User: The target is the transcriptional regulator MraZ from Eubacteriales, possibly a single domain of it.

Target sequence: MSGELPYSIDQKGRMSFPQRFRDIIGERFMLTRGANHRLVAYSEEKWQSLVDKISAMHPGREKEMLTHMYVKGANPVETDKLGRILVPQALREYAGLIKDVYVVGAIDVAEIWDKSTYEDYTQSIDTEALYAAMAALE

Starting minibinder: HFSPYPLETAAEARARFDRMLEVMEAQAPEMPPLIQRYIAMLRRALDEGRDPEELEVAMELLWLFFNRESRRLAEAQ

Modelled complex:
Amino acid sequence: MSGELPYSIDQKGRMSFPQRFRDIIGERFMLTRGANHRLVAYSEEKWQSLVDKISAMHPGREKEMLTHMYVKGANPVETDKLGRILVPQALREYAGLIKDVYVVGAIDVAEIWDKSTYEDYTQSIDTEALYAAMAALE
Amino acid sequence: HFSPYPLETAAEARARFDRMLEVMEAQAPEMPPLIQRYIAMLRRALDEGRDPEELEVAMELLWLFFNRESRRLAEAQ
Repeated sequence: MSGELPYSIDQKGRMSFPQRFRDIIGERFMLTRGANHRLVAYSEEKWQSLVDKISAMHPGREKEMLTHMYVKGANPVETDKLGRILVPQALREYAGLIKDVYVVGAIDVAEIWDKSTYEDYTQSIDTEALYAAMAALE
Repeated sequence: HFSPYPLETAAEARARFDRMLEVMEAQAPEMPPLIQRYIAMLRRALDEGRDPEELEVAMELLWLFFNRESRRLAEAQ
């Protein structure tokens, strides 16, 4: 999954989700909270694989945190006949989803961002950061 | 913070980076020459067996720039 695709969310929390991403992750998938006030969309298979890895961890603070975020914090969604999902209110509040959103491809997952949040995030990452990261490899 | 790839092994990171590079390579001819050079550099580094942790920041930054350039190209059509 790749690209930055513009969509809208309505006041009830319904939004279209890209067909080409649904072709990869399925018509039923899991939404979680992600870093920097994004939402992350996992296929049921990818989500189950993550749950299995967390389950295998040694008991402790890290396992409890990951369980909270990725197991208990996962929200199943299903696309309707029009290719729309209903984003739960708690997730809309976390991500600040009001009207304009981006759905962003991140290979094995998709991300849902508020448009302004995403633009601020990507503006904070300039060409000098890319130059420096690439120069460190030489 | 909350990585979309928590508990990722080195082998899994390499596989993900390989898929990222495959996507970028398919569209590389349409990209600015500098982006084309960076795709090739990261492909070489991955193929030479560099530690995925050494490549992570560069891969993520290039991916963000690649997606943004793809959107700009699509909007110019």

Expert: None of these binders has been made or tested, so every structure and binding effect here is a prediction.

User: Do L7G and A58P make the starting design a weaker binder?

Expert: Yes, a weaker one is predicted. The binder's loop residue L7 lies against the target's K53, I54, M57 and L66, whereas glycine, with no side chain, only grazes K53. Nearby P4 and Y5 also lose hydrogen bonds to the target. Proline at 58 reaches the target's L137 but may strain helix 3, so either change could be responsible. The start remains the reference, the best design so far.

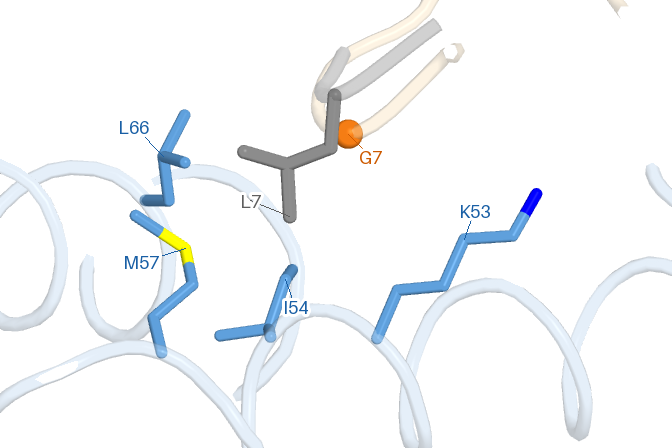
L7G beside the target's K53, I54, M57 and L66, with the old side chain in gray, the new in orange and target residues in blue. In every panel, a dashed line is a polar contact in that particular model; the text goes by what most predictions agree on, which may be fewer bonds.

User: What is your verdict on E12L with R16E: a help, a hindrance or neither?

Expert: A predicted hindrance. In helix 1, E12 gives up its salt bridge to the target's K53, and the leucine meets M69 and Y70 instead. Position 16 moves from the fringe of the target's I107 and D108 to G34 and A35. The binder shifts and its P4 and Y5 lose hydrogen bonds, which the new contacts apparently cannot offset.

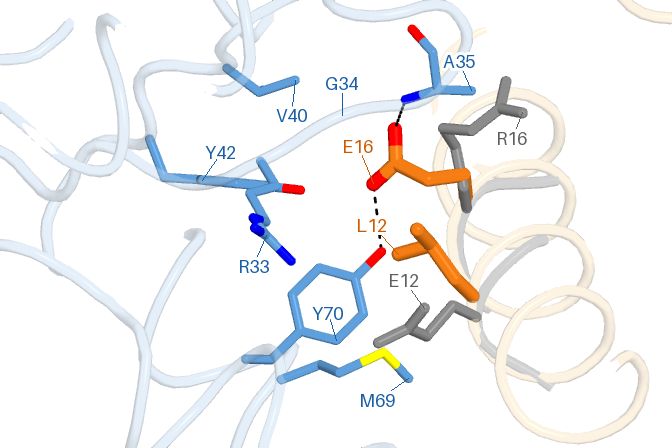
R16E and E12L near the target's G34, A35, M69 and Y70, with the old binder laid onto the new pose.

User: Would a variant with F2M, Y5Q and L42F bind less well than the reference?

Expert: No, it is expected to bind about as well. M2 keeps little of phenylalanine's contact with the target's G34, A35 and M69. Q5 trades contacts with A106 and V109 for hydrogen bonds to K46 and D108, and F42 leans on L137 instead of M134. Gains and losses may cancel, and the reference stays.

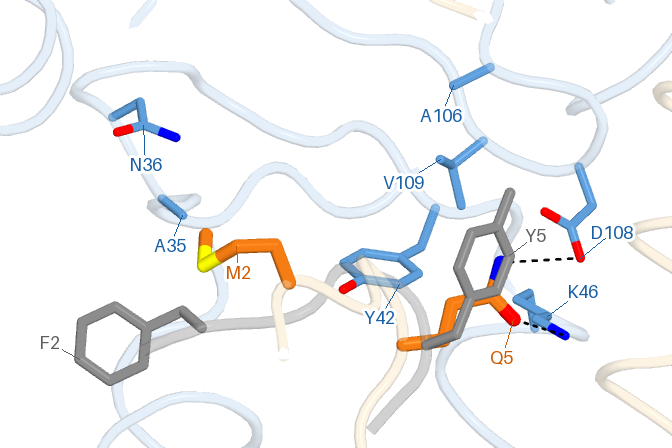
Y5Q and F2M near the target's A35, K46, A106, D108 and V109.

User: Are M20I and W63L likely to strengthen binding?

Expert: No, they are predicted to be about neutral, and neither is kept. Isoleucine at 20 meets the target's I107 as methionine does. Leucine at 63, in helix 3, cannot make tryptophan's hydrogen bond to the target's G105 backbone, but it covers A106 and I107. Nonpolar cover may matter more here than that bond.

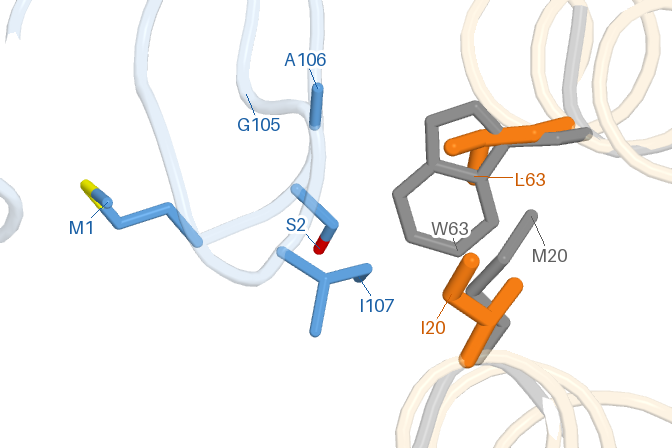
W63L and M20I near the target's S2, G105, A106 and I107.

User: Evaluate L7Y, A58D and L64H together: better binder, worse or equivalent?

Expert: A worse binder, by prediction. Y7 keeps most of leucine's contacts and adds the target's L50 and Y70, while H64 hydrogen-bonds to E111 and meets Y118 and Y121. But D58 puts a charge against the target's nonpolar L137, and the binder's L42, L55 and L61 each lose a contact along that helix. The aspartate is a plausible culprit, though it is not isolated.

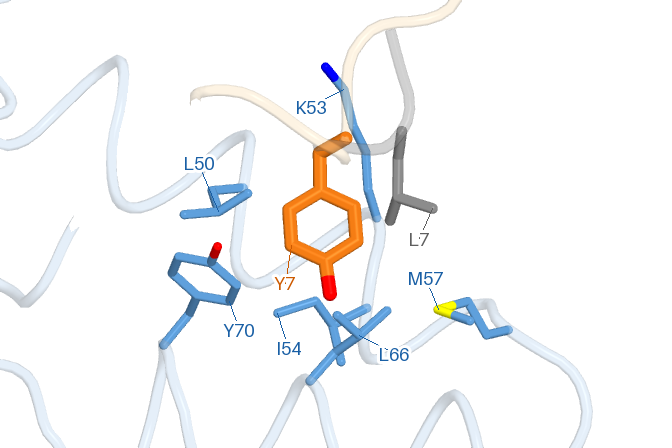
L7Y among the target's L50, K53, I54, M57, L66 and Y70.

User: Do M41Q and L61F weaken binding?

Expert: No, the prediction is stronger binding. Q41, in helix 2, stays against the target's M134 and adds a hydrogen bond to its backbone. F61 keeps leucine's contacts with I125, A129 and L130 and extends to A133, so the ring seems to fill this nonpolar patch more fully. The pair shares the credit and becomes part of the reference.

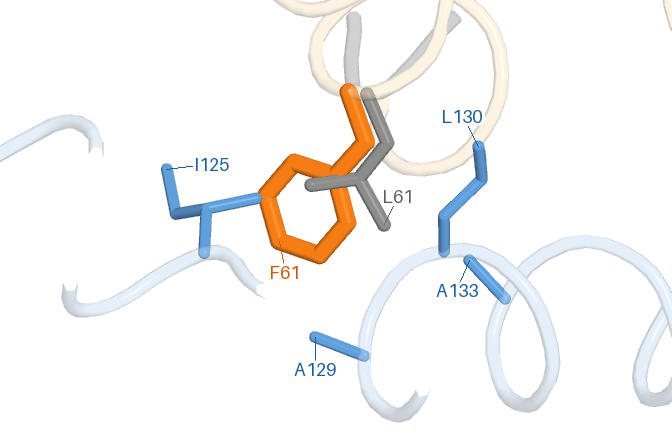
L61F against the target's I125, A129, L130 and A133.

User: Are F2Y, L7P and L64I a help, a hindrance or neither?

Expert: Neither, in the predictions, so the reference stands. Y2 has no lasting hold on the target, and several loop hydrogen bonds disappear. P7, however, retains the backbone hydrogen bond to the target's K53 and the packing with K53, I54 and L66. I64 meets Y121 and T122 just as leucine does. This suggests that a compact nonpolar residue can serve at 7, and that the contacts at 2 are dispensable.

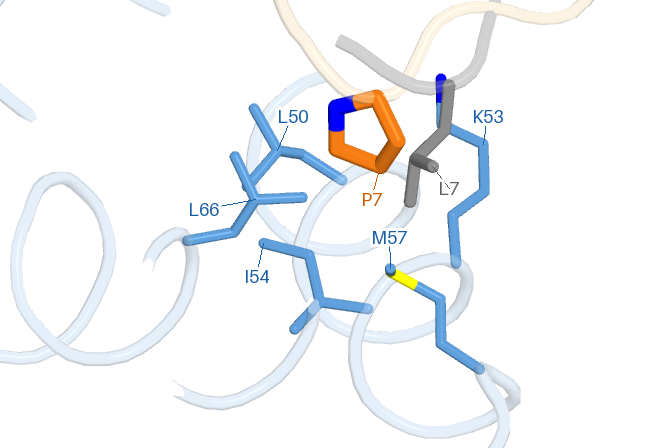
L7P beside the target's L50, K53, I54, M57 and L66.

User: Would the E8I and A58S variant bind less well than the reference?

Expert: Yes, far less well, as modelled. The binder's E8 only brushes the target's K53, and isoleucine makes no stable contact. S58 still meets A133 and L137 and adds a hydrogen bond to the A133 backbone, while the binder's F2 loses contacts. A hydroxyl may suit this nonpolar spot poorly, but the contacts do not explain so large a drop.

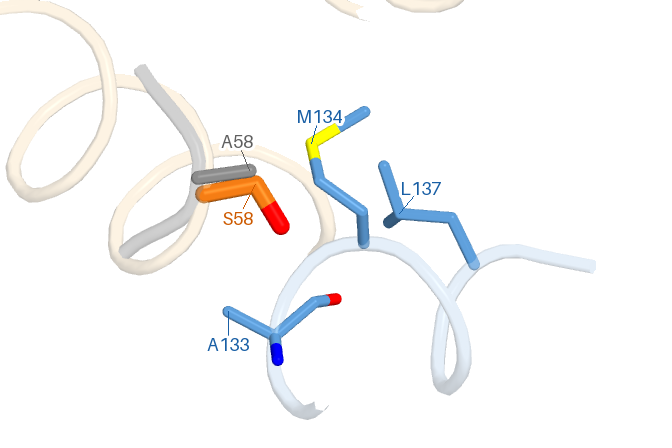
A58S beside the target's A133, M134 and L137.

User: Are Q41Y and R71L likely to strengthen binding?

Expert: No, they are expected to weaken it. Y41 spreads over the target's M134, L137 and E138, moving its hydrogen bond to the L137 backbone. L71 stays against E4 and Y102 and adds Y118, but cannot form arginine's salt bridge with E4. Losing that charge pair may outweigh the extra packing.

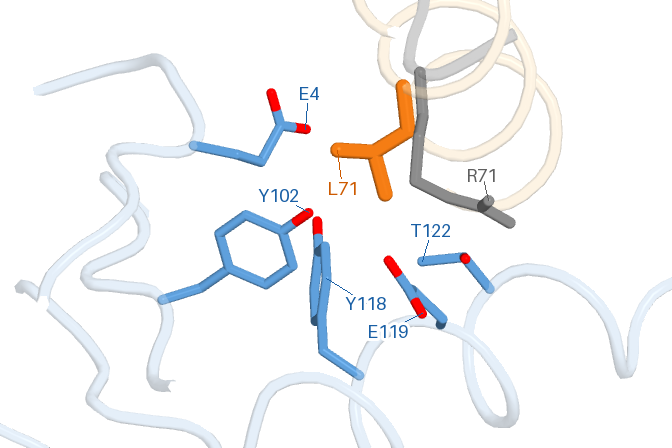
R71L near the target's E4, Y102 and Y118, with the old binder laid onto the new pose.

User: Evaluate R19E, L55V and F61W: better, worse or equivalent?

Expert: Predicted to be far worse. R19 forms a salt bridge with the target's D108, and glutamate removes it while bringing a like charge to the area. V55 still meets L137. W61 keeps A129 and L130 but loses I125 and A133, suggesting that tryptophan is too bulky to sit as phenylalanine does. Both the charge reversal and the poorer fit could contribute.

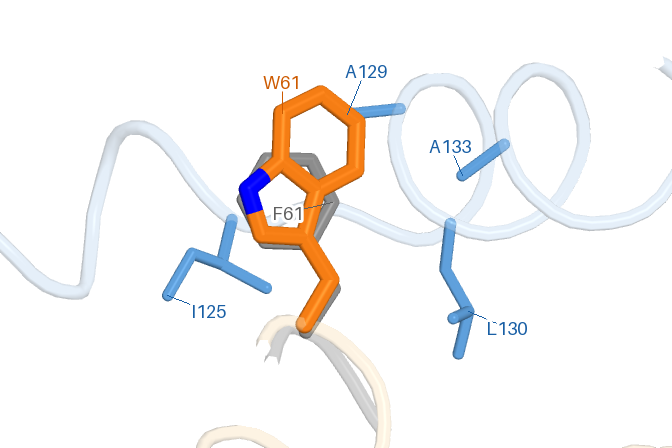
F61W beside the target's I125, A129, L130 and A133.

User: Do Y38P and L42N make this a weaker binder?

Expert: Yes, weaker in the predictions. These helix 2 residues cover the target's L130, M134 and L137. P38 exchanges L130 for Y131, N42 loses L137, and the binder's Q41 loses its hydrogen bond to M134. Proline may disturb the helix, and polar asparagine is probably a poor partner for this greasy surface.

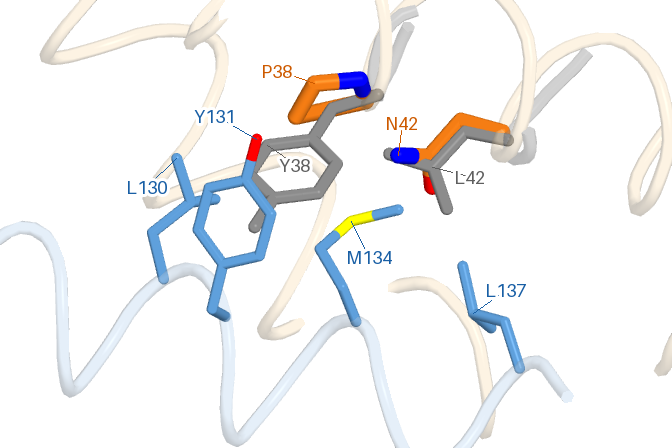
Y38P and L42N near the target's L130, Y131, M134 and L137.

User: What is your verdict on Y5L, L7E and E60L?

Expert: A large predicted hindrance, with no reliable binding pose, so the new contacts cannot be read. In the reference, Y5 hydrogen-bonds to the target's A106 backbone, L7 nestles against I54, M57 and L66, and E60 hydrogen-bonds to Y121. Neither leucine can make those side-chain bonds, and a charge at 7 would face nonpolar residues, but the blame cannot be divided.

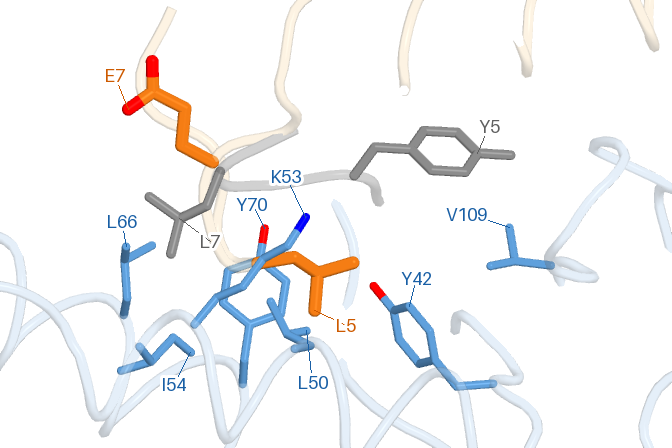
Y5L and L7E near the target's K53, I54, L66 and V109, with the variant laid onto the earlier design's pose.

User: Would L62F with R71K bind less well than the reference?

Expert: Yes, less well is the prediction. F62 meets the target's L130 as leucine does, with no new partner. K71 hydrogen-bonds to Y102 but loses the salt bridge to E4 and the packing on both residues. Positive charge alone may be insufficient here, with arginine's reach and broad tip also counting.

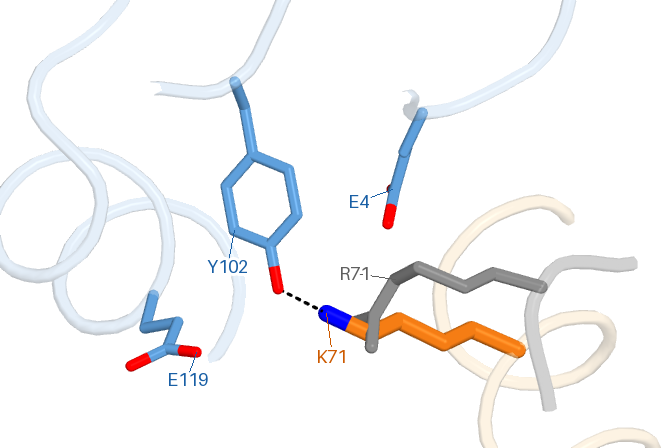
R71K near the target's E4, Y102 and E119.

User: Are F65L and R71F likely to strengthen binding?

Expert: No, they probably weaken it, going by the predictions. L65 keeps the target's I125, D126 and L130 but no longer reaches T127. F71 rests on the target's E4, P6 and Y102 without a salt bridge, although the binder's R68 now pairs with E4. Each replacement of R71 accompanies a predicted loss, which argues for arginine, though none comes alone.

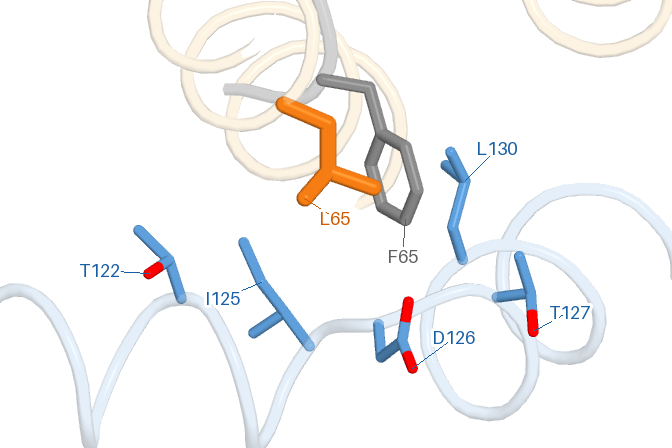
F65L beside the target's I125, D126, T127 and L130.

User: Evaluate Y5F, I35L and L64I: better, worse or equivalent?

Expert: A better binder, as computed, and all three changes enter the reference. F5 stays on the target's V109 while giving up the hydrogen bond to A106, so the hydroxyl appears unnecessary. L35 just grazes L130, where isoleucine has no lasting contact, and I64 keeps Y121 and T122. These small differences do not explain the gain, and L64I also appears in an earlier neutral variant.

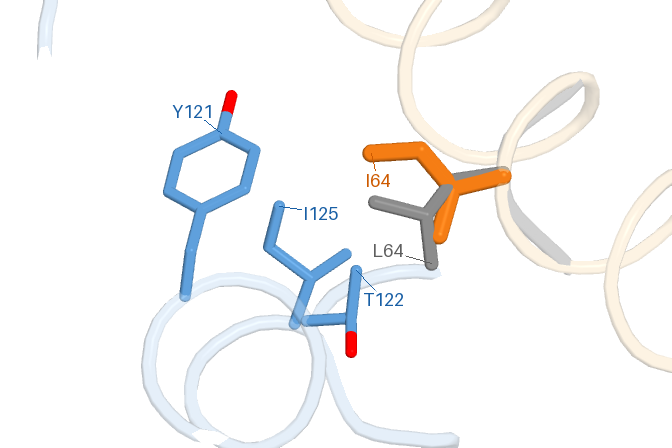
L64I beside the target's Y121, T122 and I125.

User: Do A45L and E60Y weaken binding?

Expert: No, they are predicted to strengthen it, and both join the reference. In helix 2, A45 makes no regular contact, whereas leucine reaches the target's L137. Y60 keeps glutamate's hydrogen bond to Y121, packs against that ring and adds a hydrogen bond to the target's R38. These additions seem to outweigh the loss of the binder's Q41 hydrogen bond and of its L42 contact with L137.

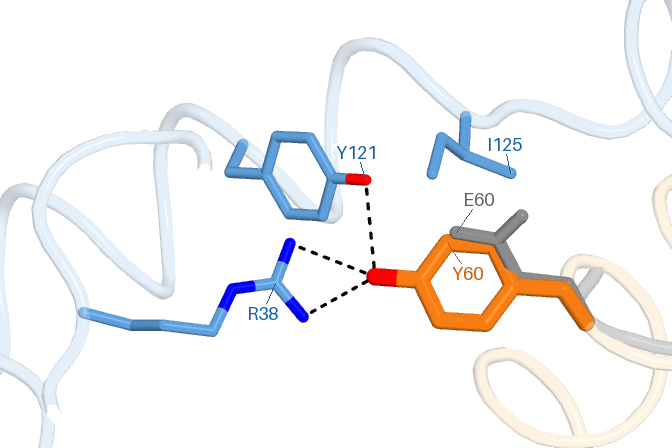
E60Y beside the target's R38, Y121 and I125.

User: Are F2Q, E12R and E54D a help, a hindrance or neither?

Expert: A large hindrance in the predictions, which give no trustworthy pose. In the reference, F2 rests on the target's M69, E12 pairs with K53, and E54 hardly reaches L137. Other replacements of F2 appear in neutral variants, so I suspect E12R, which would turn attraction to K53 into repulsion. That remains an inference.

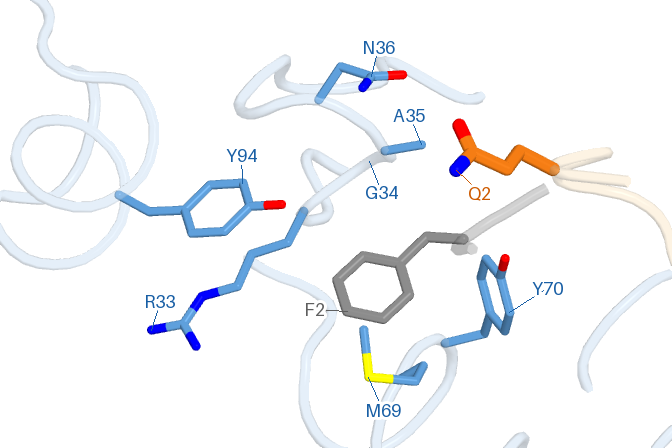
F2Q near the target's A35, M69 and Y70, with the variant laid onto the earlier design's pose.

User: Would L7G with Y60E bind less well than the reference?

Expert: Yes, it is expected to bind less well. Glycine again vacates the target's I54, M57 and L66 and loses the backbone hydrogen bond to K53. E60 retains a hydrogen bond to Y121 but lacks tyrosine's packing and its bond to the target's R38. Both losses plausibly matter.

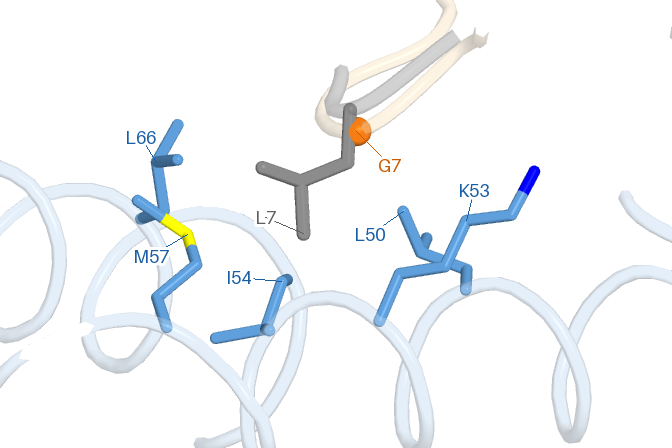
L7G beside the target's L50, K53, I54, M57 and L66.

User: Are L34S, I64Q and N67Q likely to strengthen binding?

Expert: No, they are predicted to weaken it greatly. S34 loses a marginal contact with the target's T127, and Q64 moves from T122 to I125. N67 hydrogen-bonds to the target's backbone at both G3 and G105, but the longer glutamine keeps only G105. The binder's W63 also loses its bond to G105, so asparagine's length may be important to this network, though the other changes could contribute.

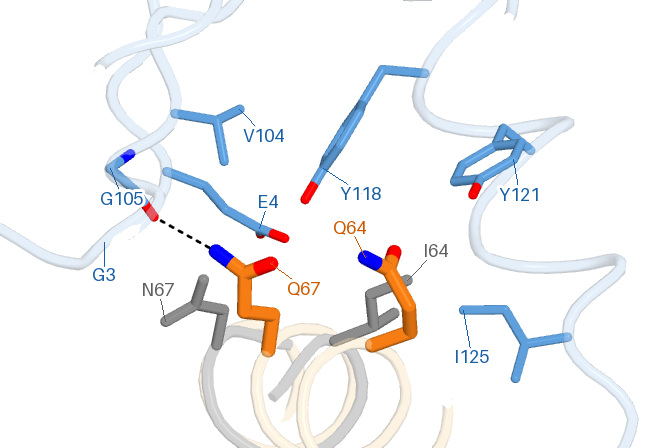
N67Q and I64Q near the target's G3, G105, Y121 and I125.

User: Which design is best overall?

Expert: The one carrying Y5F, I35L, M41Q, A45L, E60Y, L61F and L64I. It is predicted to bind far better than the start, with a confidently modelled interface.

Its sequence: HFSPFPLETAAEARARFDRMLEVMEAQAPEMPPLLQRYIAQLRRLLDEGRDPEELEVAMYFLWIFFNRESRRLAEAQ

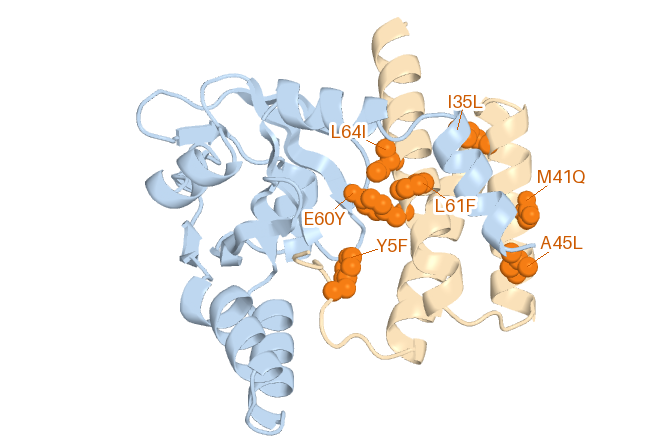
The final complex, with the target in pale blue, the binder in pale orange and side chains that differ from the start as orange spheres.

User: What does this target want from a binder?

Expert: The predictions favor broad nonpolar cover of the target's I125 to L137 stretch, supplied by the binder's Y38, L42, L45, L55, F61, L62 and F65, with a small alanine at 58. In the binder's opening loop, they favor leucine at 7 against the target's I54, M57 and L66, and phenylalanine at 5 against V109. Positions 2, 20 and 63 seem more forgiving.

Around that packing, they favor salt bridges from the binder's E12, R19 and R71 to the target's K53, D108 and E4, respectively. They also favor tyrosine at 60, bonding to the target's R38 and Y121, and asparagine at 67, bonding to its G3 and G105 backbone.

Because the changes come in groups, each single preference is an inference. The patterns to avoid are reversed charges at 12 or 19, replacement of R71, glycine or glutamate at 7, proline or polar residues at 58, proline at 38, asparagine at 42, tryptophan at 61 and a longer amide at 67.